# Covering the Histidine Loops of Cytochrome b5 with a Nanobody

The surface at stake is a greasy hollow lined by helices and strands, with two histidine-bearing loops on its rim and an acidic residue just beyond. The target is cytochrome b5 from a bdelloid rotifer, a small heme protein that carries electrons. The binder is a nanobody, a single antibody domain that reaches its target through three loops, CDR1 to CDR3. No measurement backs anything below: the structures and the binding outcomes are all computed predictions.

Target sequence: MFILEAAPNDIKLMTMAEVQQLAKQPDKCVIVINNRVYDVTKFTDEHPGGEEVLKEQNGRDASNTFEDVGHSSDAREQMKAYEIAQLRTYIY

Starting nanobody, the first parent sequence: QVQLQESGGGLVQPGGSLRLSCAASGSSFSLYTMGWYRQAPGKQRELVAAISSDGRTDYADSVKGRFTISRDNAKNTVYLQMNSLKPEDTAVYYCTADRPFLLEKYWGQGTQVTVSS

Folding the sequences together gives this model.
Amino acid sequence: MFILEAAPNDIKLMTMAEVQQLAKQPDKCVIVINNRVYDVTKFTDEHPGGEEVLKEQNGRDASNTFEDVGHSSDAREQMKAYEIAQLRTYIY
Amino acid sequence: QVQLQESGGGLVQPGGSLRLSCAASGSSFSLYTMGWYRQAPGKQRELVAAISSDGRTDYADSVKGRFTISRDNAKNTVYLQMNSLKPEDTAVYYCTADRPFLLEKYWGQGTQVTVSS
Repeated sequence: MFILEAAPNDIKLMTMAEVQQLAKQPDKCVIVINNRVYDVTKFTDEHPGGEEVLKEQNGRDASNTFEDVGHSSDAREQMKAYEIAQLRTYIY
Repeated sequence: QVQLQESGGGLVQPGGSLRLSCAASGSSFSLYTMGWYRQAPGKQRELVAAISSDGRTDYADSVKGRFTISRDNAKNTVYLQMNSLKPEDTAVYYCTADRPFLLEKYWGQGTQVTVSS
């Protein structure tokens, strides 16, 4: 588990443009769900099944598609380990 | 991809028992929250039972004490033991699986349970 259990001020922030740039790196898969940025590269390597649909969302906001599944609290809790940032639309 | 195959449905008399099975393939079963839903004619699909990756269970009030969900991770299989069956348990029973980052709804094809004299 990496660092981001803390209050929002300790959370790394990324714009969507930065997410898209990261998503261009070789073999990266980075998605946005509910304003949180997830690096799911290792998850897709370790857990085959549905990875093609997930890779189609690389560099994109997948929130609506994600919520349509109706995920359990157990699945949502496990996702926290892959969060690398929160999304910011504007840079001040 | 997650593939789910239900079996064990059938016709049974009130008070009887059935055991449903759902075999999962294609991924790391031990990560999954597995569930059973049912849908009676003209009704919405409803949760019957769920079992988390670490074995915690949850049941609809209407089935508590009569149904037991369990899992066998070595066989990639989840079970629903249904005892003391009532006519209102008549439905198509669907297996479902959830894990982190699924972006598609996956359900089994369903197995019919009919409780009738």

Residues are numbered sequentially along each chain. In the starting model, the binder's CDR3 does most of the work. F101 sits among I33, Y38, V40, F43, L54, M79 and Y82 of the target, while L103 fills a neighboring patch. D98 reaches the target's H71 and S72, and R56 in CDR2 forms a salt bridge with the target's D74. Each variant below changes two residues of the current parent sequence.

## T33I and L103G

What binding outcome is expected, relative to the parent sequence, from T to I at position 33 and L to G at position 103? In CDR1, T33 packs against the target's S72 and hydrogen-bonds to D74. In CDR3, L103 nestles among V53, L54, Q57, T65 and F66.

Binding is likely to be severely impaired. The model finds no dependable docked arrangement, so new contacts can't be read. Glycine has no side chain to fill a greasy patch, which may contribute.

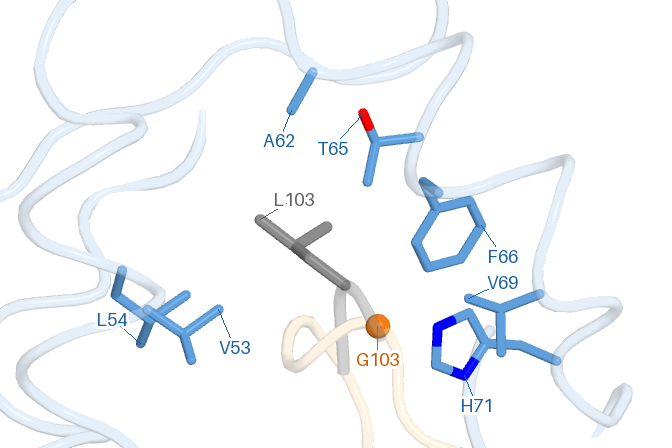
L103G in close-up, with the old side chain gray, the new one orange and target residues including V53, L54, T65 and F66 blue. Only one of the repeated predictions is pictured each time, with dashes for its possible hydrogen bonds; the discussion ignores those that don't recur across predictions.

## L31F and D98W

Suppose L31 became F and D98 became W: would the nanobody be a poorer binder? L31, in CDR1, packs on the target's F43 and H47, and its backbone hydrogen-bonds to Q78. D98 hydrogen-bonds to H71 and S72.

Yes, a much poorer one is predicted. The docking is no longer well defined. Tryptophan lacks the negative charge of aspartate, a plausible handicap beside H71, though the two substitutions can't be separated.

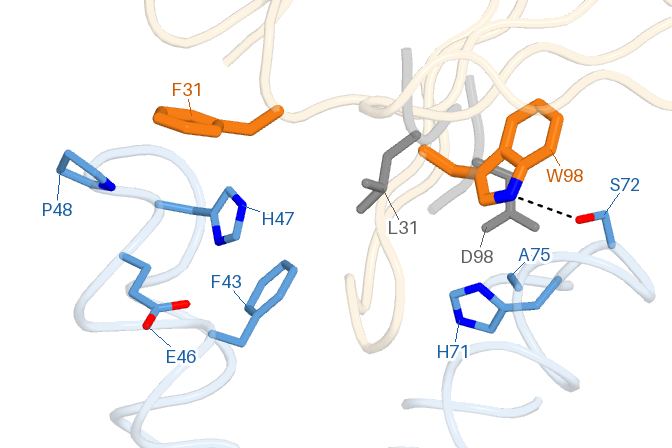
L31F and D98W, drawn with target residues including F43, H47, H71 and S72.

## T33N and F101I

How do T to N at position 33 and F to I at position 101 affect binding? T33 touches the target's S72 and D74, while F101 is the aromatic side chain buried in the hollow.

The predicted effect is strongly unfavorable. Again the model commits to no single pose. Isoleucine is greasy but smaller than phenylalanine and not aromatic, so it may fill the hollow less well.

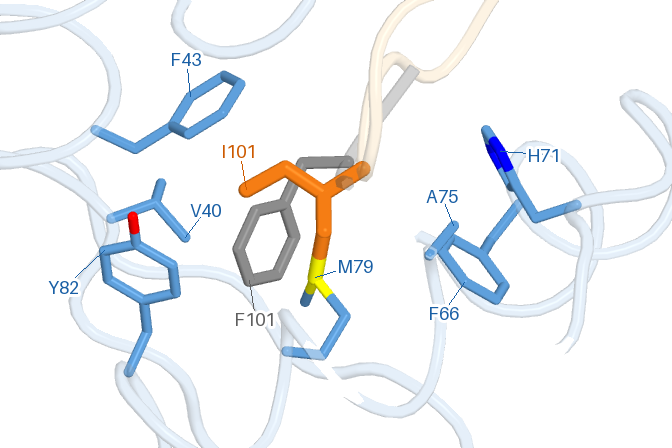
F101I, drawn with target residues including V40, F43, M79 and Y82.

## T33F and P100G

Do T to F at position 33 and P to G at position 100 damage binding? The first replaces the small polar residue beside S72 and D74. The second removes a proline that packs on the target's F43, A75 and Q78.

They do, and the predicted damage is large. No trustworthy interface remains to inspect. Phenylalanine can't offer D74 the hydrogen bond that threonine makes, which may be part of the cost.

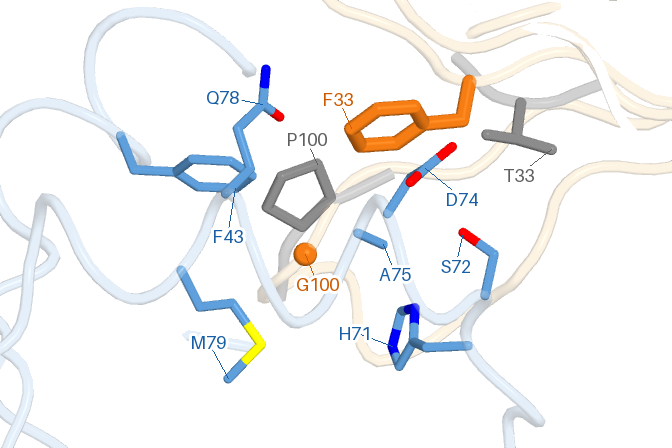
T33F and P100G, drawn with target residues including F43, S72, D74 and Q78.

## P100Y and E104I

Is affinity expected to rise with P to Y at position 100 and E to I at position 104? P100 has the same three target neighbors as before. E104, also in CDR3, makes only glancing contact with V53 and V69.

No; a large decrease is predicted. The modelled complex loses its definition. Tyrosine is much bulkier than proline and may crowd this spot, but E104I changes too, so the blame can't be assigned.

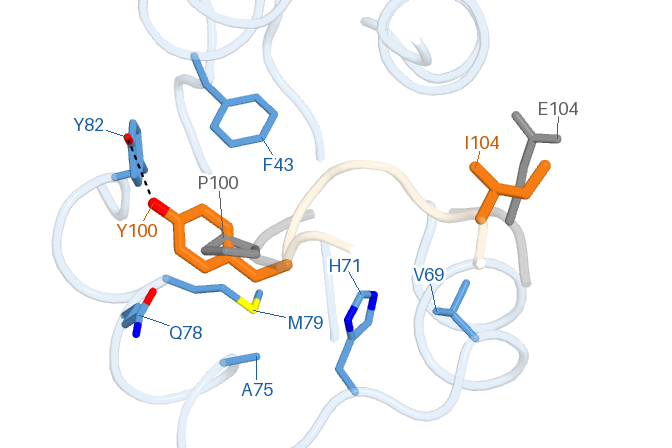
P100Y and E104I, drawn with target residues including F43, V69, A75 and Q78.

## L102Y and L103F

What should we expect, against the parent sequence, from L to Y at position 102 and L to F at position 103? L102 meets the target through a backbone hydrogen bond to H71. L103 is the leucine in the patch around V53 and F66.

Predicted binding is far weaker. Where the nanobody would sit is now unclear. Phenylalanine stays greasy but is larger than leucine, so a tight fit at 103 is one possible explanation.

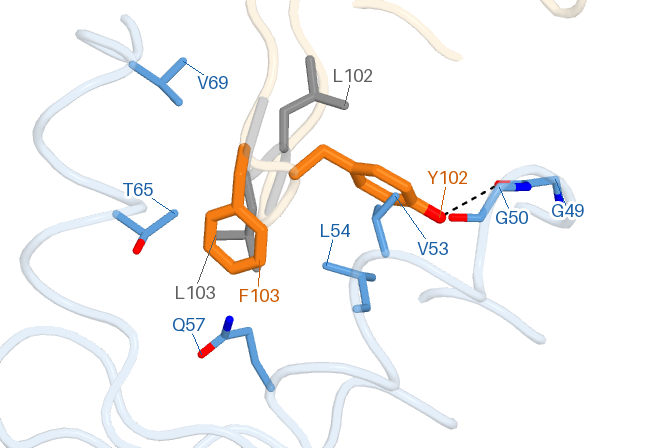
L102Y and L103F, drawn with target residues including V53, L54, Q57 and T65.

## R99T and L103F

If R99 became T and L103 became F, would the result be a poorer binder? R99, in CDR3, packs on the target's F43. Its side chain hydrogen-bonds to the backbone of G49, and its own backbone bonds to H71. L103 keeps the greasy neighbors described above.

Yes, much poorer by prediction. The model can't place the partners reliably. Threonine is shorter than arginine and uncharged, so it may not replace arginine's reach, but the larger residue at 103 is an equally open suspect.

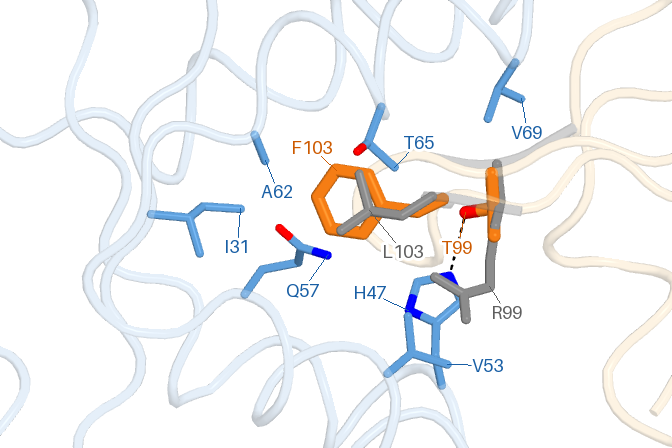
R99T and L103F, drawn with target residues including H47, V53, Q57 and T65.

## L31I and D98E

How would L to I at position 31 and D to E at position 98 change binding? Both are conservative. The first keeps a greasy side chain near F43 and H47, and the second keeps a negative charge near H71 and S72.

Binding is predicted to suffer badly. No consistent docked pose emerges. Glutamate is longer than aspartate, so charge alone may not be enough at 98.

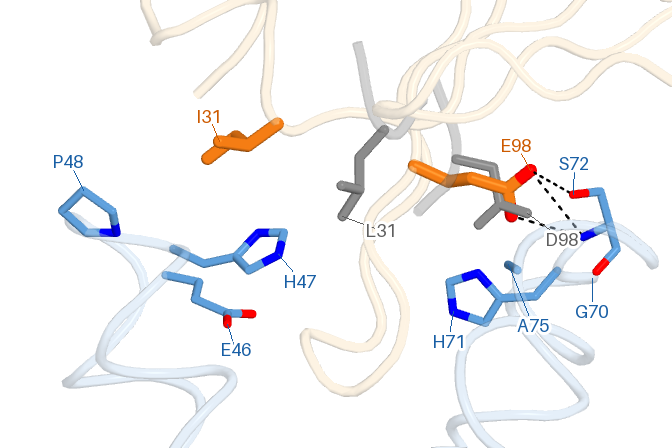
L31I and D98E, drawn with target residues including H47, H71 and S72.

## R99Y and L103Y

Would R to Y at position 99 and L to Y at position 103 harm binding? One replaces the arginine that reaches F43 and G49, the other the leucine packed against V53, L54, Q57, T65 and F66.

They would, to a large predicted extent. The contacts dissolve into uncertainty. Tyrosine brings both bulk and a polar hydroxyl to a mostly greasy patch at 103, a likely mismatch.

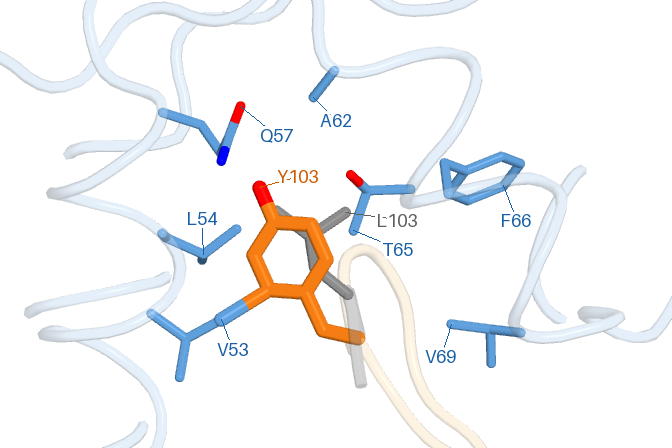
L103Y, drawn with target residues including V53, L54, Q57 and F66.

## D98S and F101S

Can affinity be expected to increase with S at both position 98 and position 101? D98 is the acid beside H71 and S72, and F101 the aromatic anchor in the hollow.

No; a steep decrease is predicted, with no dependable pose. Serine is small and polar, a poor substitute for phenylalanine among greasy neighbors. It also lacks aspartate's charge.

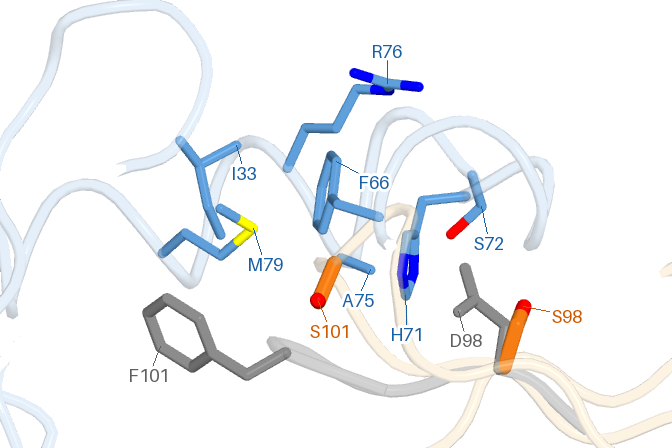
D98S and F101S laid onto the earlier design's pose, with target residues including I33, H71, S72 and M79.

## S52K and D98N

What is the likely outcome, relative to the parent sequence, of S to K at position 52 and D to N at position 98? S52, in CDR2, packs on the target's D74. D98 makes its usual contacts with H71 and S72.

Binding is likely to be much impaired. The model offers no arrangement worth interpreting. Lysine's positive charge might have been expected to suit D74, yet the pair fails. Asparagine resembles aspartate in size but is uncharged, which may matter.

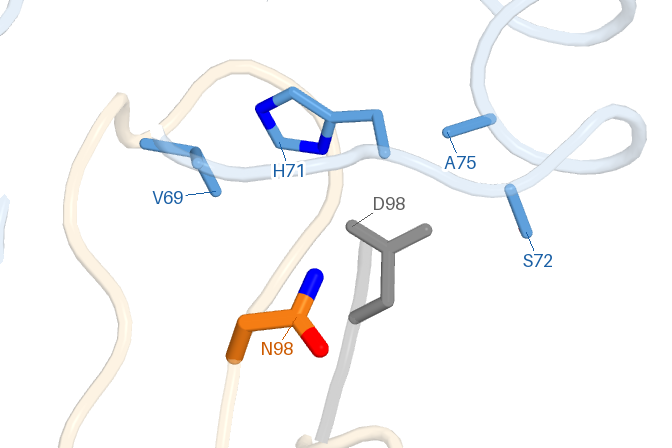
D98N, drawn with target residues V69, H71, S72 and A75.

## G26V and R99L

With V at position 26 and L at position 99, would the nanobody bind less well? G26, in CDR1, has no steady contact with the target. R99 packs on F43 and hydrogen-bonds to the backbone of G49.

Yes, it is predicted to be a poorer binder, and this time the pose can be read. L99 packs on F43 and H47 and keeps the backbone bond to H71, but the link to G49 is gone, as expected for a side chain that can't hydrogen-bond. V26 still touches nothing steadily. Elsewhere, S28 loses its hydrogen bond to H47, L31 its packing on F43, and T33 its packing on S72.

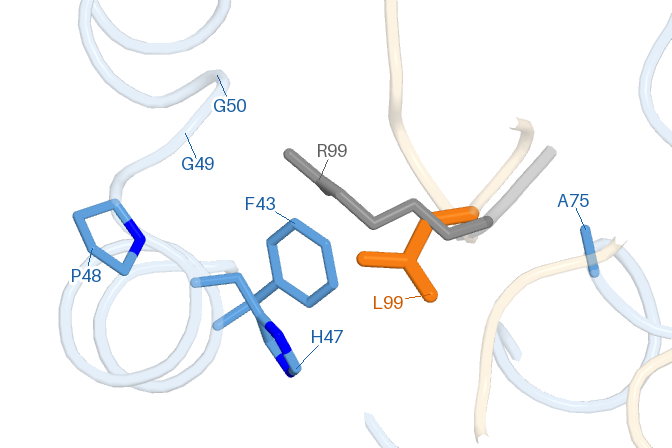
R99L, drawn with target residues including F43, H47, P48 and G49.

## R99A and K105R

What do R to A at position 99 and K to R at position 105 do to binding? R99 has the contacts just described, while K105, at the end of CDR3, packs on the target's V69.

The predicted effect is favorable, and both substitutions carry forward into a new parent sequence. R105 still packs on V69 and adds a hydrogen bond to the backbone of G70. A99 merely packs on P48. Y32 also gains packing on P48, and F101 a backbone bond to H47, while S28, L31 and P100 each lose a contact. The extra bond from R105 may help, but the pair was tested together.

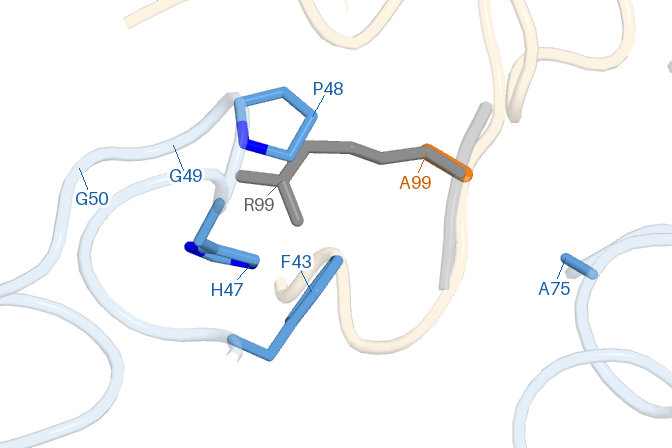
R99A, drawn with target residues including F43, H47, P48 and G49.

## R56P and D98I

Do R to P at position 56 and D to I at position 98 damage binding to the target? R56 forms the salt bridge with D74, and D98 still bonds to H71 and S72.

They do, with a large predicted loss and no settled pose. Each substitution replaces a charged side chain with an uncharged one, so the salt bridge to D74 can't survive.

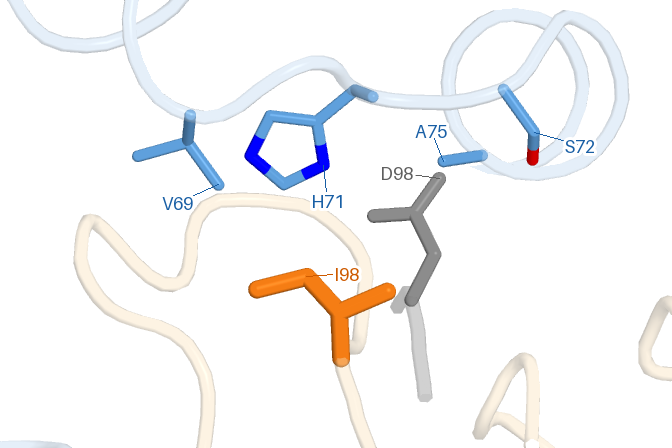
D98I, drawn with target residues V69, H71, S72 and A75.

## L31I and A99R

Is a gain in affinity expected from L to I at position 31 and A to R at position 99? L31 now packs on F43 alone and keeps its backbone bond to Q78. A99 touches only P48.

Yes, an increase is predicted, and both substitutions join the parent sequence, which keeps R105. I31 packs on F43 and H47 and retains the bond to Q78. R99 again packs on F43 and bonds to the backbone of G49. S28 regains H47 and P100 regains F43, while Y32 and F101 lose their recent gains. Arginine's longer, polar side chain plausibly helps, though I31 arrived with it.

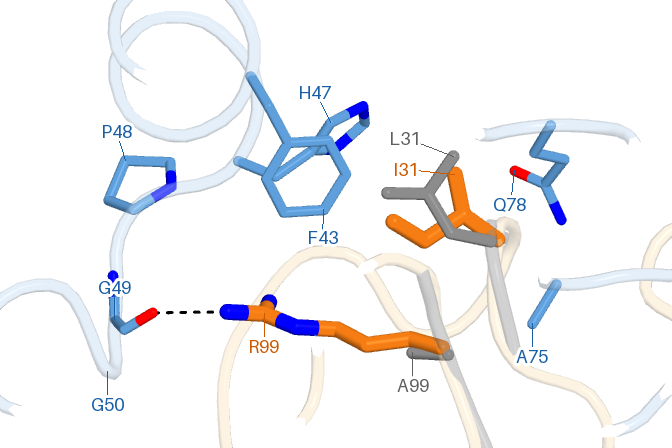
L31I and A99R, drawn with target residues including F43, H47, G49 and Q78.

## S27R and S53G

Relative to this parent sequence, what do S to R at position 27 and S to G at position 53 bring? S27, in CDR1, only grazes P48. S53, in CDR2, bonds to D74 through its backbone and to D74 and Q78 through its side chain.

Binding is likely to be impaired. R27 now packs on P48, but G53 has little contact with D74, and the binder's own acidic D54 comes close to that like-charged residue. Losing serine's hydroxyl is a probable cost.

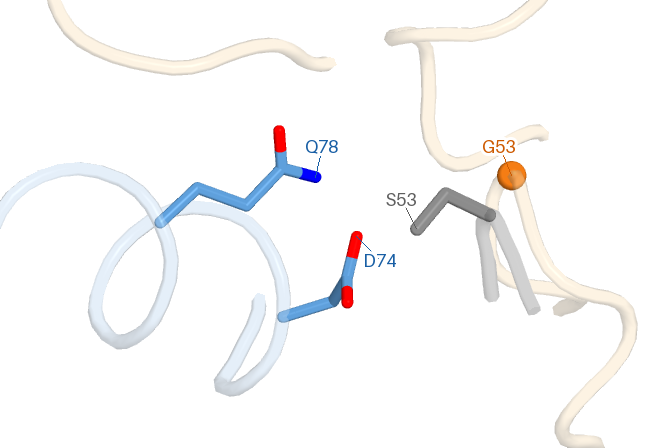
S53G, drawn with target residues D74 and Q78.

## S27D and R105S

Suppose S27 became D and R105 became S: a poorer binder? S27 has its slight contact with P48. R105 packs on V69 and hydrogen-bonds to the backbone of V69 and G70.

Yes, a poorer one is predicted. D27 packs on P48, while S105 has only a faint contact with V69. Serine is probably too short to replace arginine here.

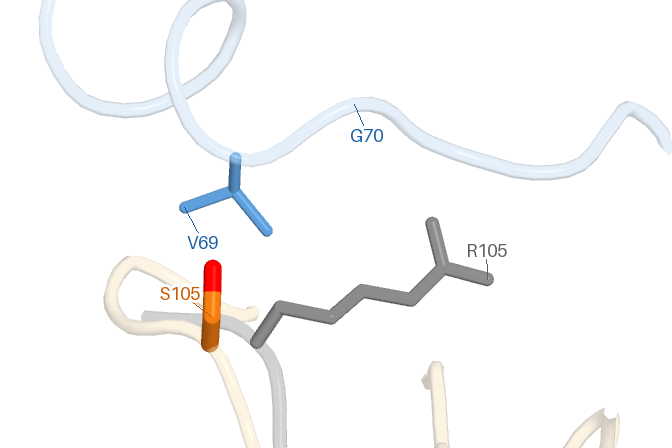
R105S, drawn with target residues V69 and G70.

## D98T and F101M

How do D to T at position 98 and F to M at position 101 affect binding? D98 holds H71 and S72, and F101 remains surrounded by the hollow's greasy side chains.

The effect is predicted to be strongly unfavorable, and the docking becomes indistinct. Methionine is greasy but not aromatic, and threonine carries no charge; either change could contribute.

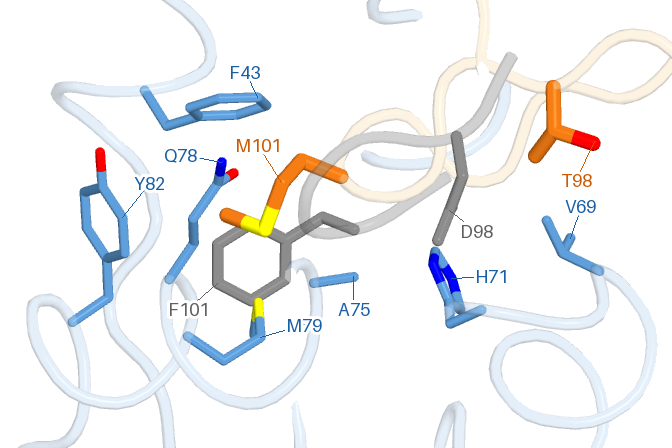
F101M and D98T, drawn with target residues including F43, H71, M79 and Y82.

## What this target wants from a binder

The best design overall is the parent that carried I31, R99 and R105 into the last comparisons. It differs from the start by L31I and K105R and is predicted to bind far better, with moderate confidence in its interface.

Final sequence: QVQLQESGGGLVQPGGSLRLSCAASGSSFSIYTMGWYRQAPGKQRELVAAISSDGRTDYADSVKGRFTISRDNAKNTVYLQMNSLKPEDTAVYYCTADRPFLLERYWGQGTQVTVSS

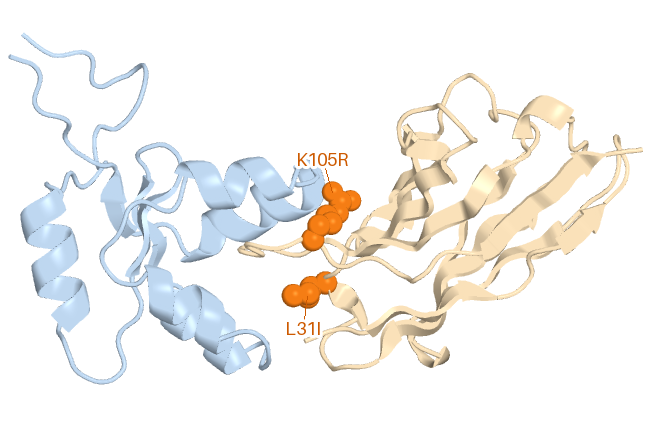
The whole final complex, with the target pale blue, the binder pale orange and the side chains that differ from the start as orange spheres.

The predictions favor a CDR3 with distinct jobs along its length. Position 101 wants phenylalanine in the hollow, and position 103 wants leucine: smaller, larger and more polar replacements all appear in losing pairs. Position 98 favors aspartate facing H71 and S72, since even glutamate and asparagine accompany large losses. Proline is the safe choice at 100. None of these positions was tested alone, so the advice is cautious.

Position 99 is more forgiving. Alanine was part of one improvement, but arginine's return was part of the next. At 105, a long, positively charged side chain looks best, with arginine favored over lysine.

Around D74, the predictions favor keeping T33, S53 and R56, which supply hydrogen bonds and a salt bridge. At 31, isoleucine works in the best design. Avoid hollowing out the greasy contacts, removing the charges at 98 and 56, or counting on extra contact with P48 from position 27 to make up for losses elsewhere.